Q: A tyrosine sits beside a proline in a loop of my target, a cystatin domain-containing protein from Stentor coeruleus. What suits the site around it?

The target: MKAGGFNAAQAATGEVQNIIEQVRNAVADQIGNVGEYRAHSFQRQVVAGTNYKVKVHIFGDQYIHIKVFVPLPYTQQPPQLSTCETGKTESDPIN

The starting minibinder, 86 residues long: SLTPGEDRIFKKLEKRNVRRLHRNAKRQFDRLERKGANSKEFKSIKKAFLIVWEAFRTHVDRLSLKQLKQYAQMFRDLAEQIKPFQ

This is the structural model for those sequences.
Amino acid sequence: MKAGGFNAAQAATGEVQNIIEQVRNAVADQIGNVGEYRAHSFQRQVVAGTNYKVKVHIFGDQYIHIKVFVPLPYTQQPPQLSTCETGKTESDPIN
Amino acid sequence: SLTPGEDRIFKKLEKRNVRRLHRNAKRQFDRLERKGANSKEFKSIKKAFLIVWEAFRTHVDRLSLKQLKQYAQMFRDLAEQIKPFQ
Repeated sequence: MKAGGFNAAQAATGEVQNIIEQVRNAVADQIGNVGEYRAHSFQRQVVAGTNYKVKVHIFGDQYIHIKVFVPLPYTQQPPQLSTCETGKTESDPIN
Repeated sequence: SLTPGEDRIFKKLEKRNVRRLHRNAKRQFDRLERKGANSKEFKSIKKAFLIVWEAFRTHVDRLSLKQLKQYAQMFRDLAEQIKPFQ
């Protein structure tokens, strides 16, 4: 059993789109053109802050999976890109 | 957009909501602990729960309405995260 496992995958919301917009430049630095850059689905896990795993639509049937850490609200610190995995499809499960 | 009076009222209500959700989650943690939950995974989630609560308590008077709603969601998520340990 994984420690503090992520919640079940959910359809993306405007809040999640807003979070990944704040790391758009970091993602672009790693993969170049980010295309439509539209959050498709996500999982999240509360730690001291919140980890998000987000499936993001780039082009056609091309997706990426990113992990983003959102610090605790009182810090007012921006989301931080943790990892970016390319070469995903719509149906690939978020790991 | 909210007037200053409306903002103050909604913040008061959301603070109450956060405290209620915290209390609900705490009851679930306590129940599981009484039933013997003590795995490394459970303890890690409990640590996160305590840290989030302390951060809320310490900063509640400086939080925006949006931030208060974020804390409410965090306590809902924590209650969900411990369900596998039932």

A: The binder's helices 2 and 3 meet that tyrosine, target Y74, its neighbor P73, and the target's stretch from R44 to G49. Every structure and outcome here is a computed prediction, not a measurement.

Q: Binder I51, in helix 2, rests against target A48. Does I to M at position 51 damage the interface?

A: No, binding is predicted to hold. Methionine keeps the same contact with no evident gain, so the starting design stays.

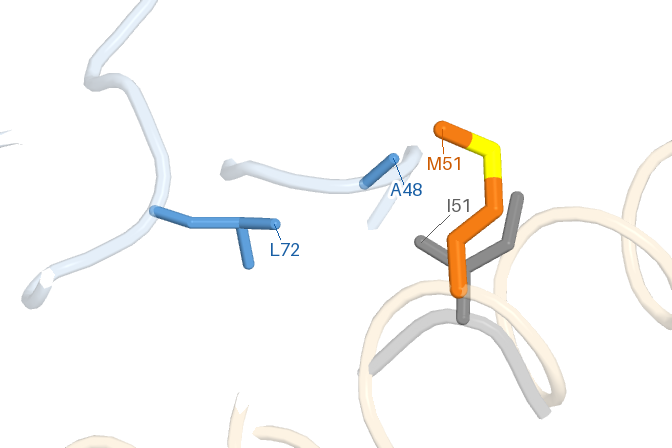
I to M at position 51 near target A48 and L72, with the old side chain gray, the new one orange and target residues blue. Dashes in these pictures mark polar contacts in a single prediction; the text follows the consensus of the predictions, so the two can differ.

Q: Binder V52, in helix 2, grazes target V46, V47 and L72. Is V to R at position 52 a help, a hindrance or neither?

A: A major hindrance in the predictions. No reliable bound arrangement emerges, possibly because a long, charged side chain fits poorly beside these nonpolar residues.

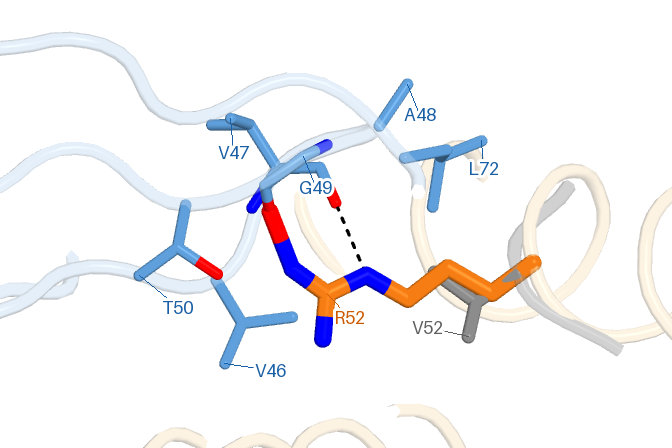
V to R at position 52, with target V46, V47 and L72.

Q: Binder A55, in helix 2, touches target Y74, while K66 in helix 3 has no steady contact. Do A to L at position 55 and K to R at position 66 make the binder stick better?

A: No, predicted binding is far worse, and the binder cannot be placed with confidence. Leucine may crowd the tyrosine, though this trial doesn't separate the substitutions.

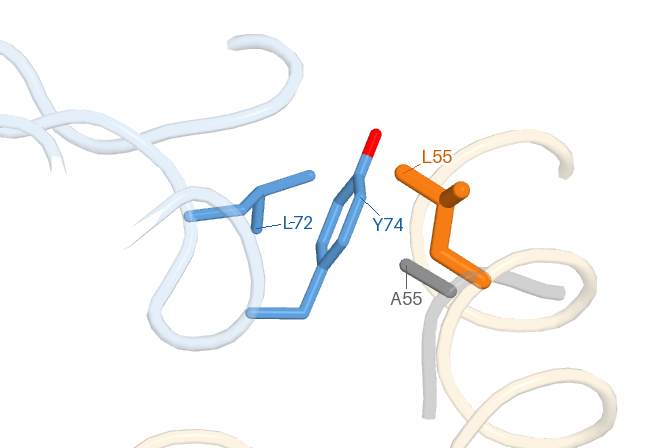
A to L at position 55, with target L72 and Y74.

Q: The binder's own A48, in helix 2, lies against target V47. Is A to Y at position 48 worth synthesizing for tighter binding?

A: No, it is expected to bind far worse. No convincing complex appears, suggesting too little room for an aromatic ring.

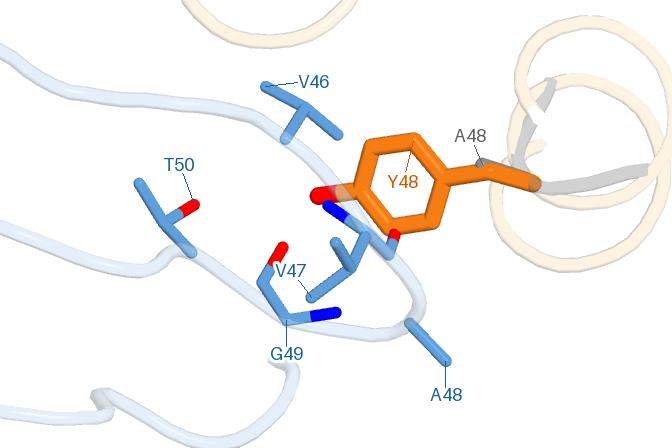
A to Y at position 48, laid onto the earlier design's pose, with target V46 through T50.

Q: Binder Q70, in helix 3, touches target P73. Would Q to D at position 70, with V to E at position 52 beside target V46, tighten or loosen the grip?

A: Loosen it greatly, by prediction, leaving no dependable pose. Both charged replacements of binder V52 accompany large losses, so charge may be unwelcome there, although D70 could contribute.

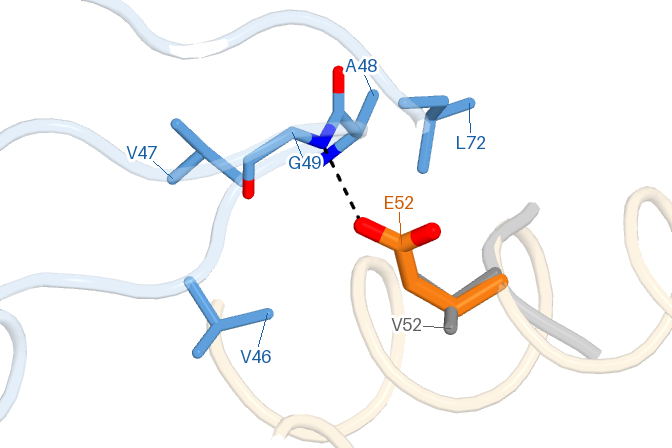
V to E at position 52, with target V46, V47 and L72.

Q: In helix 3, binder Q73 leans on target R44 and binder E80 brushes target N7. Do Q to L at position 73 and E to L at position 80 damage the interface?

A: Yes, predicted binding suffers. Each leucine only skims its partner, and binder D77 loses a hydrogen bond to target N7. This polar patch may suit polar neighbors better.

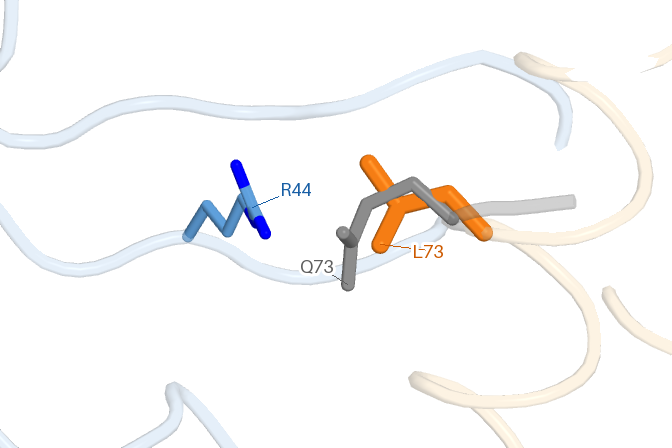
Q to L at position 73, with target R44.

Q: Binder H59, in helix 2, meets target Y74. What is the verdict on H to N at position 59?

A: Neither help nor hindrance is predicted. Asparagine still reaches the tyrosine, so a ring seems unnecessary. The starting design remains the best design so far.

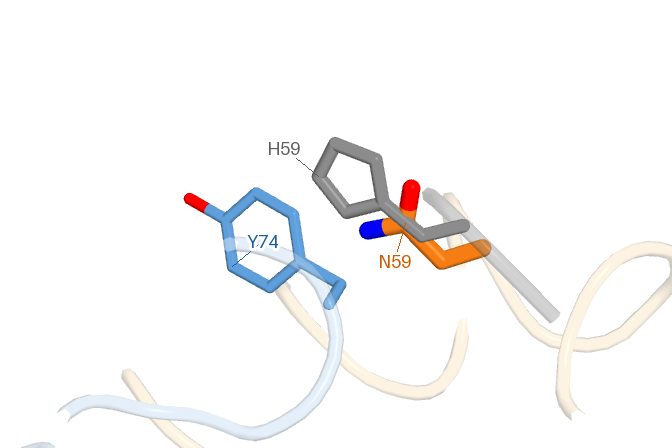
H to N at position 59, with target Y74.

Q: Binder I45, in helix 2, has no lasting target contact. Does I to V at position 45 improve binding?

A: Yes, modelled binding improves, and V45 is carried forward. The shorter side chain sits against target G4, perhaps letting the target's N-terminal segment settle closer. The gain comes despite losing the hydrogen bond from binder D77 to target N7.

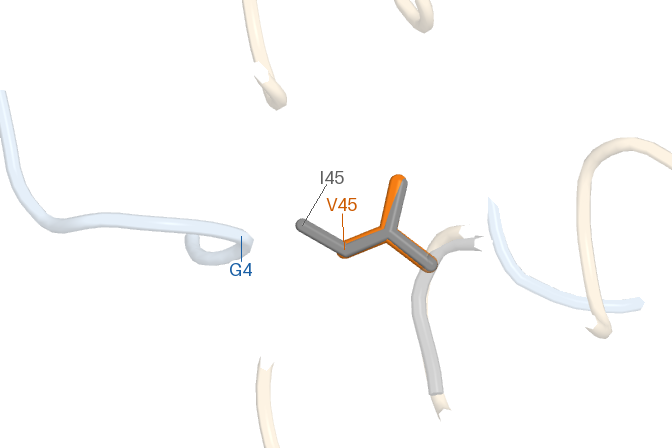
I to V at position 45, with target G4.

Q: In helix 3, binder Y71 touches target P73. Binder Q81 lies against target Q45 and V46 and hydrogen-bonds to the backbones of target G4 and V46. Is Y to F at position 71 plus Q to F at position 81 worth making?

A: No, computed binding is far worse. F71 keeps its contact, but F81 trades glutamine's network for contact with target F6, and binder D77 loses its packing against target R44. The lost hydrogen bonds are a plausible cause, though neither substitution is isolated.

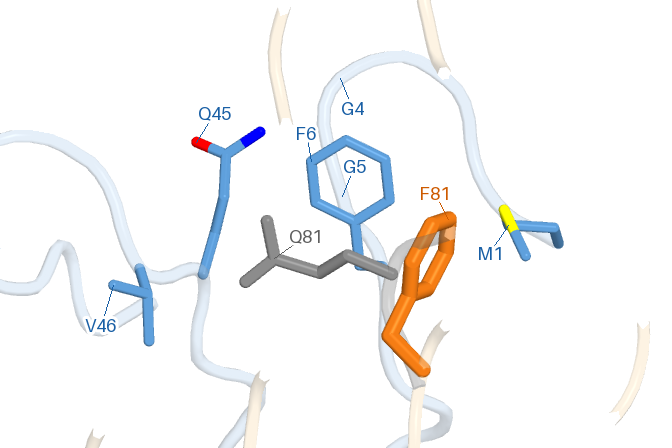
Q to F at position 81, with target G4, F6, Q45 and V46.

Q: Binder Q67, in helix 3, touches target P73 and hydrogen-bonds to its backbone. Would Q to M at position 67 tighten or loosen the grip?

A: Tighten it, the predictions say. Methionine gives up the hydrogen bond but lies against both target P73 and Q76, and that broader packing probably outweighs the loss. The best design so far now carries V45 and M67.

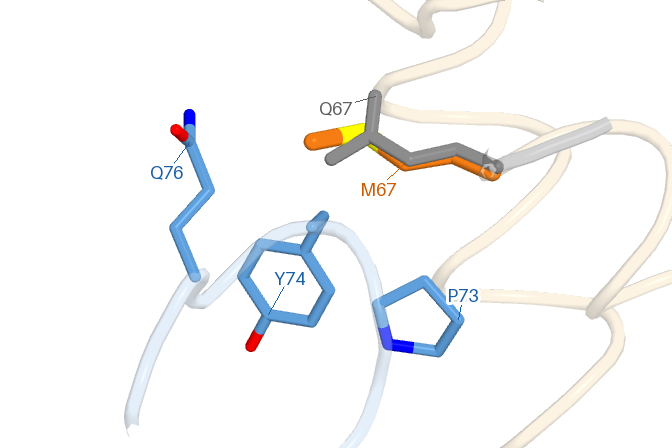
Q to M at position 67, with target P73, Y74 and Q76.

Q: Binder D77, in helix 3, touches target V46 and forms a salt bridge with target R44, which binder Q73 also contacts. Do Q to Y at position 73 and D to I at position 77 harm the interface?

A: Yes, binding is expected to suffer badly. Y73 hydrogen-bonds to the arginine and I77 keeps the packing, but the salt bridge is gone. Those contacts may be a poor substitute for paired charges.

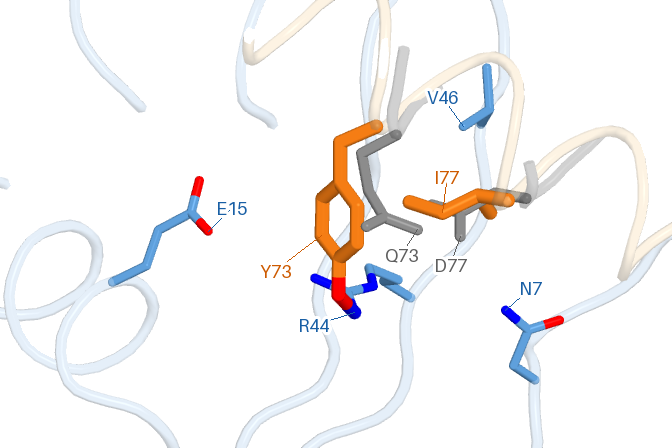
D to I at position 77 and Q to Y at position 73, with target R44 and V46.

Q: With binder A48 on target V47 and that salt bridge in place, do A to S at position 48 and D to N at position 77 help or hinder?

A: They hinder predicted binding severely. S48 only grazes the target, and neutral N77 offers target R44 a hydrogen bond instead of a salt bridge. Binder Q73 also loses its packing on that arginine, and binder Q81 its bond to target G4. Lost charge is again a suspect, but serine may share the blame.

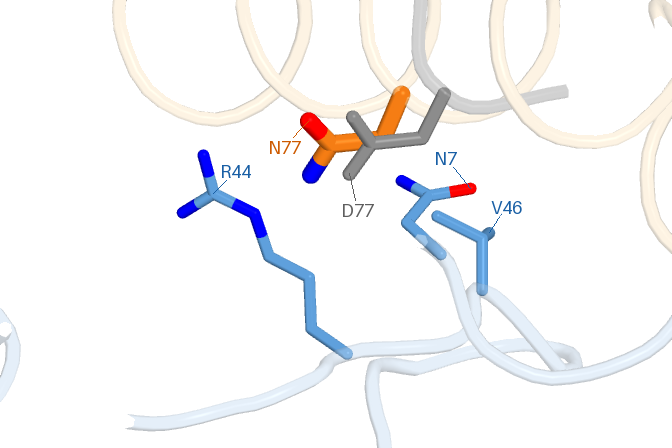
D to N at position 77, with target N7, R44 and V46.

Q: Binder H59 still rests on target Y74. Does H to Y at position 59 make the binder stick better?

A: No, modelled binding is worse. The new tyrosine touches the same residue, so the contacts don't explain it. Since asparagine is tolerated, extra bulk is one possibility.

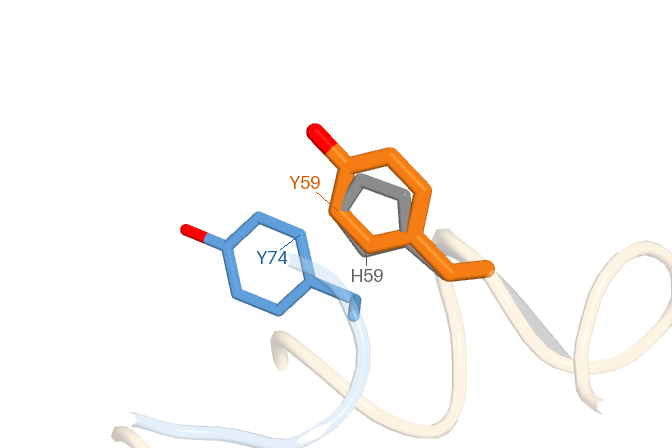
H to Y at position 59, with target Y74.

Q: Binder Q81 bonds to the target backbone at G4 and V46. Is Q to R at position 81 worth synthesizing?

A: No, it is predicted to bind far worse. Arginine keeps the bond to target V46 but loses the one to G4. Binder P84 and F85 also lose their packing on target A3, and F85 on target G4. As with phenylalanine, a larger residue seems to disturb the fit against the target's N-terminal segment.

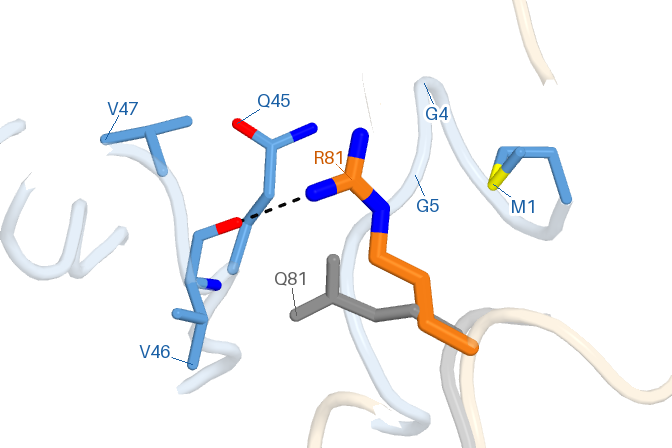
Q to R at position 81, with target G4, Q45 and V46.

Q: Binder I51 touches target A48. Would I to E at position 51 tighten or loosen the grip?

A: Neither, by prediction, so isoleucine stays. Glutamate keeps the contact, as methionine does, suggesting a tolerant spot where a charge can reach water.

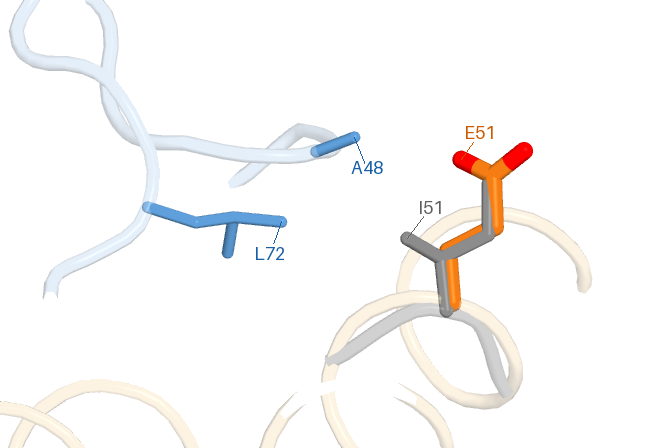
I to E at position 51, with target A48 and L72.

Q: Binder L63, in a loop, touches target Y74, and binder F85, in helix 3, covers target A3 and G4. Do L to I at position 63 and F to H at position 85 damage the interface?

A: Yes, computed binding weakens. I63 scarcely reaches the tyrosine, H85 only brushes target M1, and binder P84 loses its contact with target A3. Thinner packing at either end of the site could be responsible.

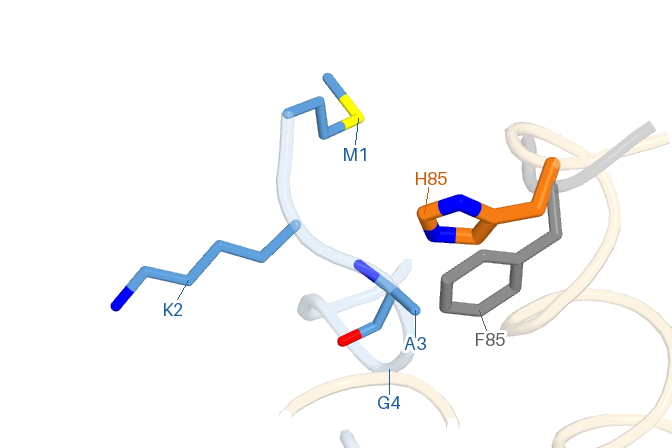
F to H at position 85, with target M1 through G4.

Q: Binder A48 and Q70 meet target V47 and P73, respectively. What is the verdict on A to G at position 48 with Q to G at position 70?

A: A large predicted hindrance. Binder G48 just skims target A48, and G70 has no steady contact. Glycine removes packing and may also loosen the helices, with each position's share unknown.

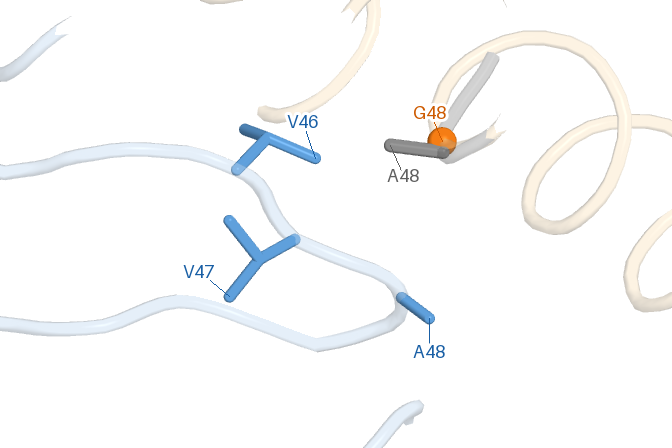
A to G at position 48, with target V46, V47 and A48.

Q: Binder I51 sits on target A48, and binder A55 on target Y74. Do I to E at position 51 and A to G at position 55 improve binding?

A: Yes, predicted binding improves, and both are kept. E51 retains its contact, while G55 hardly touches the tyrosine. Since E51 alone changes little, the gain likely comes from glycine or the pairing. Extra room for target Y74 would also fit the poor result of the variant carrying L55.

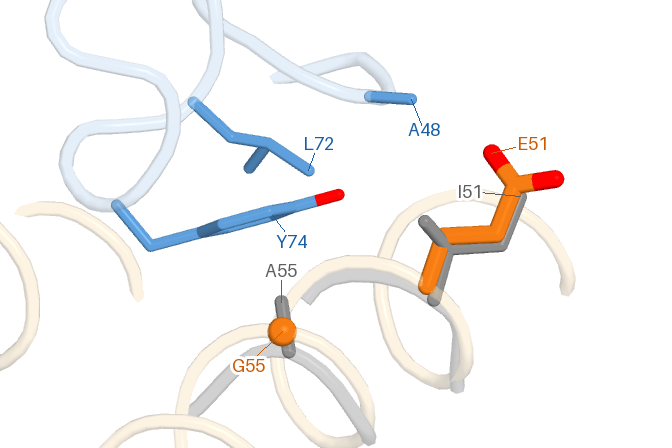
I to E at position 51 and A to G at position 55, with target A48, L72 and Y74.

Q: Which design comes out best overall?

A: The one carrying V45, E51, G55 and M67. It is predicted to bind far better than the start, with a confidently modelled interface.

Its sequence: SLTPGEDRIFKKLEKRNVRRLHRNAKRQFDRLERKGANSKEFKSVKKAFLEVWEGFRTHVDRLSLKMLKQYAQMFRDLAEQIKPFQ

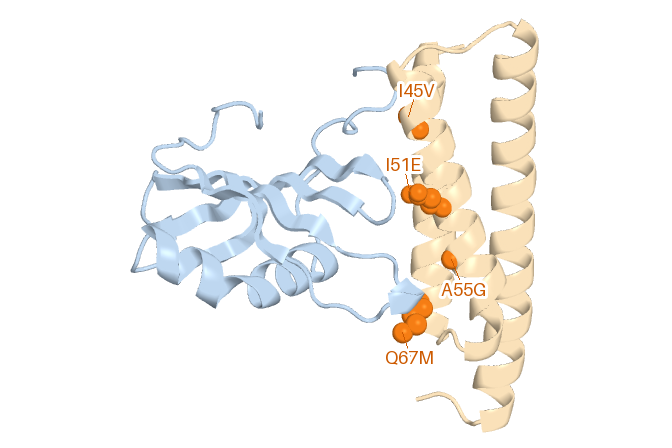
The whole final complex, with the target pale blue, the binder pale orange and side chains that differ from the start as orange spheres.

Q: What does this target want from a binder?

A: The predictions favor a nonpolar center flanked by specific polar contacts. Binder M74 spans target V46, G49, L72 and P73, and binder L78 adds to the packing on V46, though neither position is varied. Beside them, the favored choices are a negative charge at binder position 77, facing target R44, and glutamine at 81, bonding to the target backbone.

Around target P73 and Y74, they favor flexible, nonpolar methionine at binder position 67 and apparently glycine at 55 and leucine at 63. At the target's N-terminus, they favor compact valine at binder position 45 and probably phenylalanine at 85. Binder position 51 accepts varied chemistry, and 48 fares best as alanine.

They disfavor bulky replacements at binder positions 48, 59 and 81, and charge at 52. On the less certain evidence of paired substitutions, they also argue against enlarging position 55 or removing the charge at 77.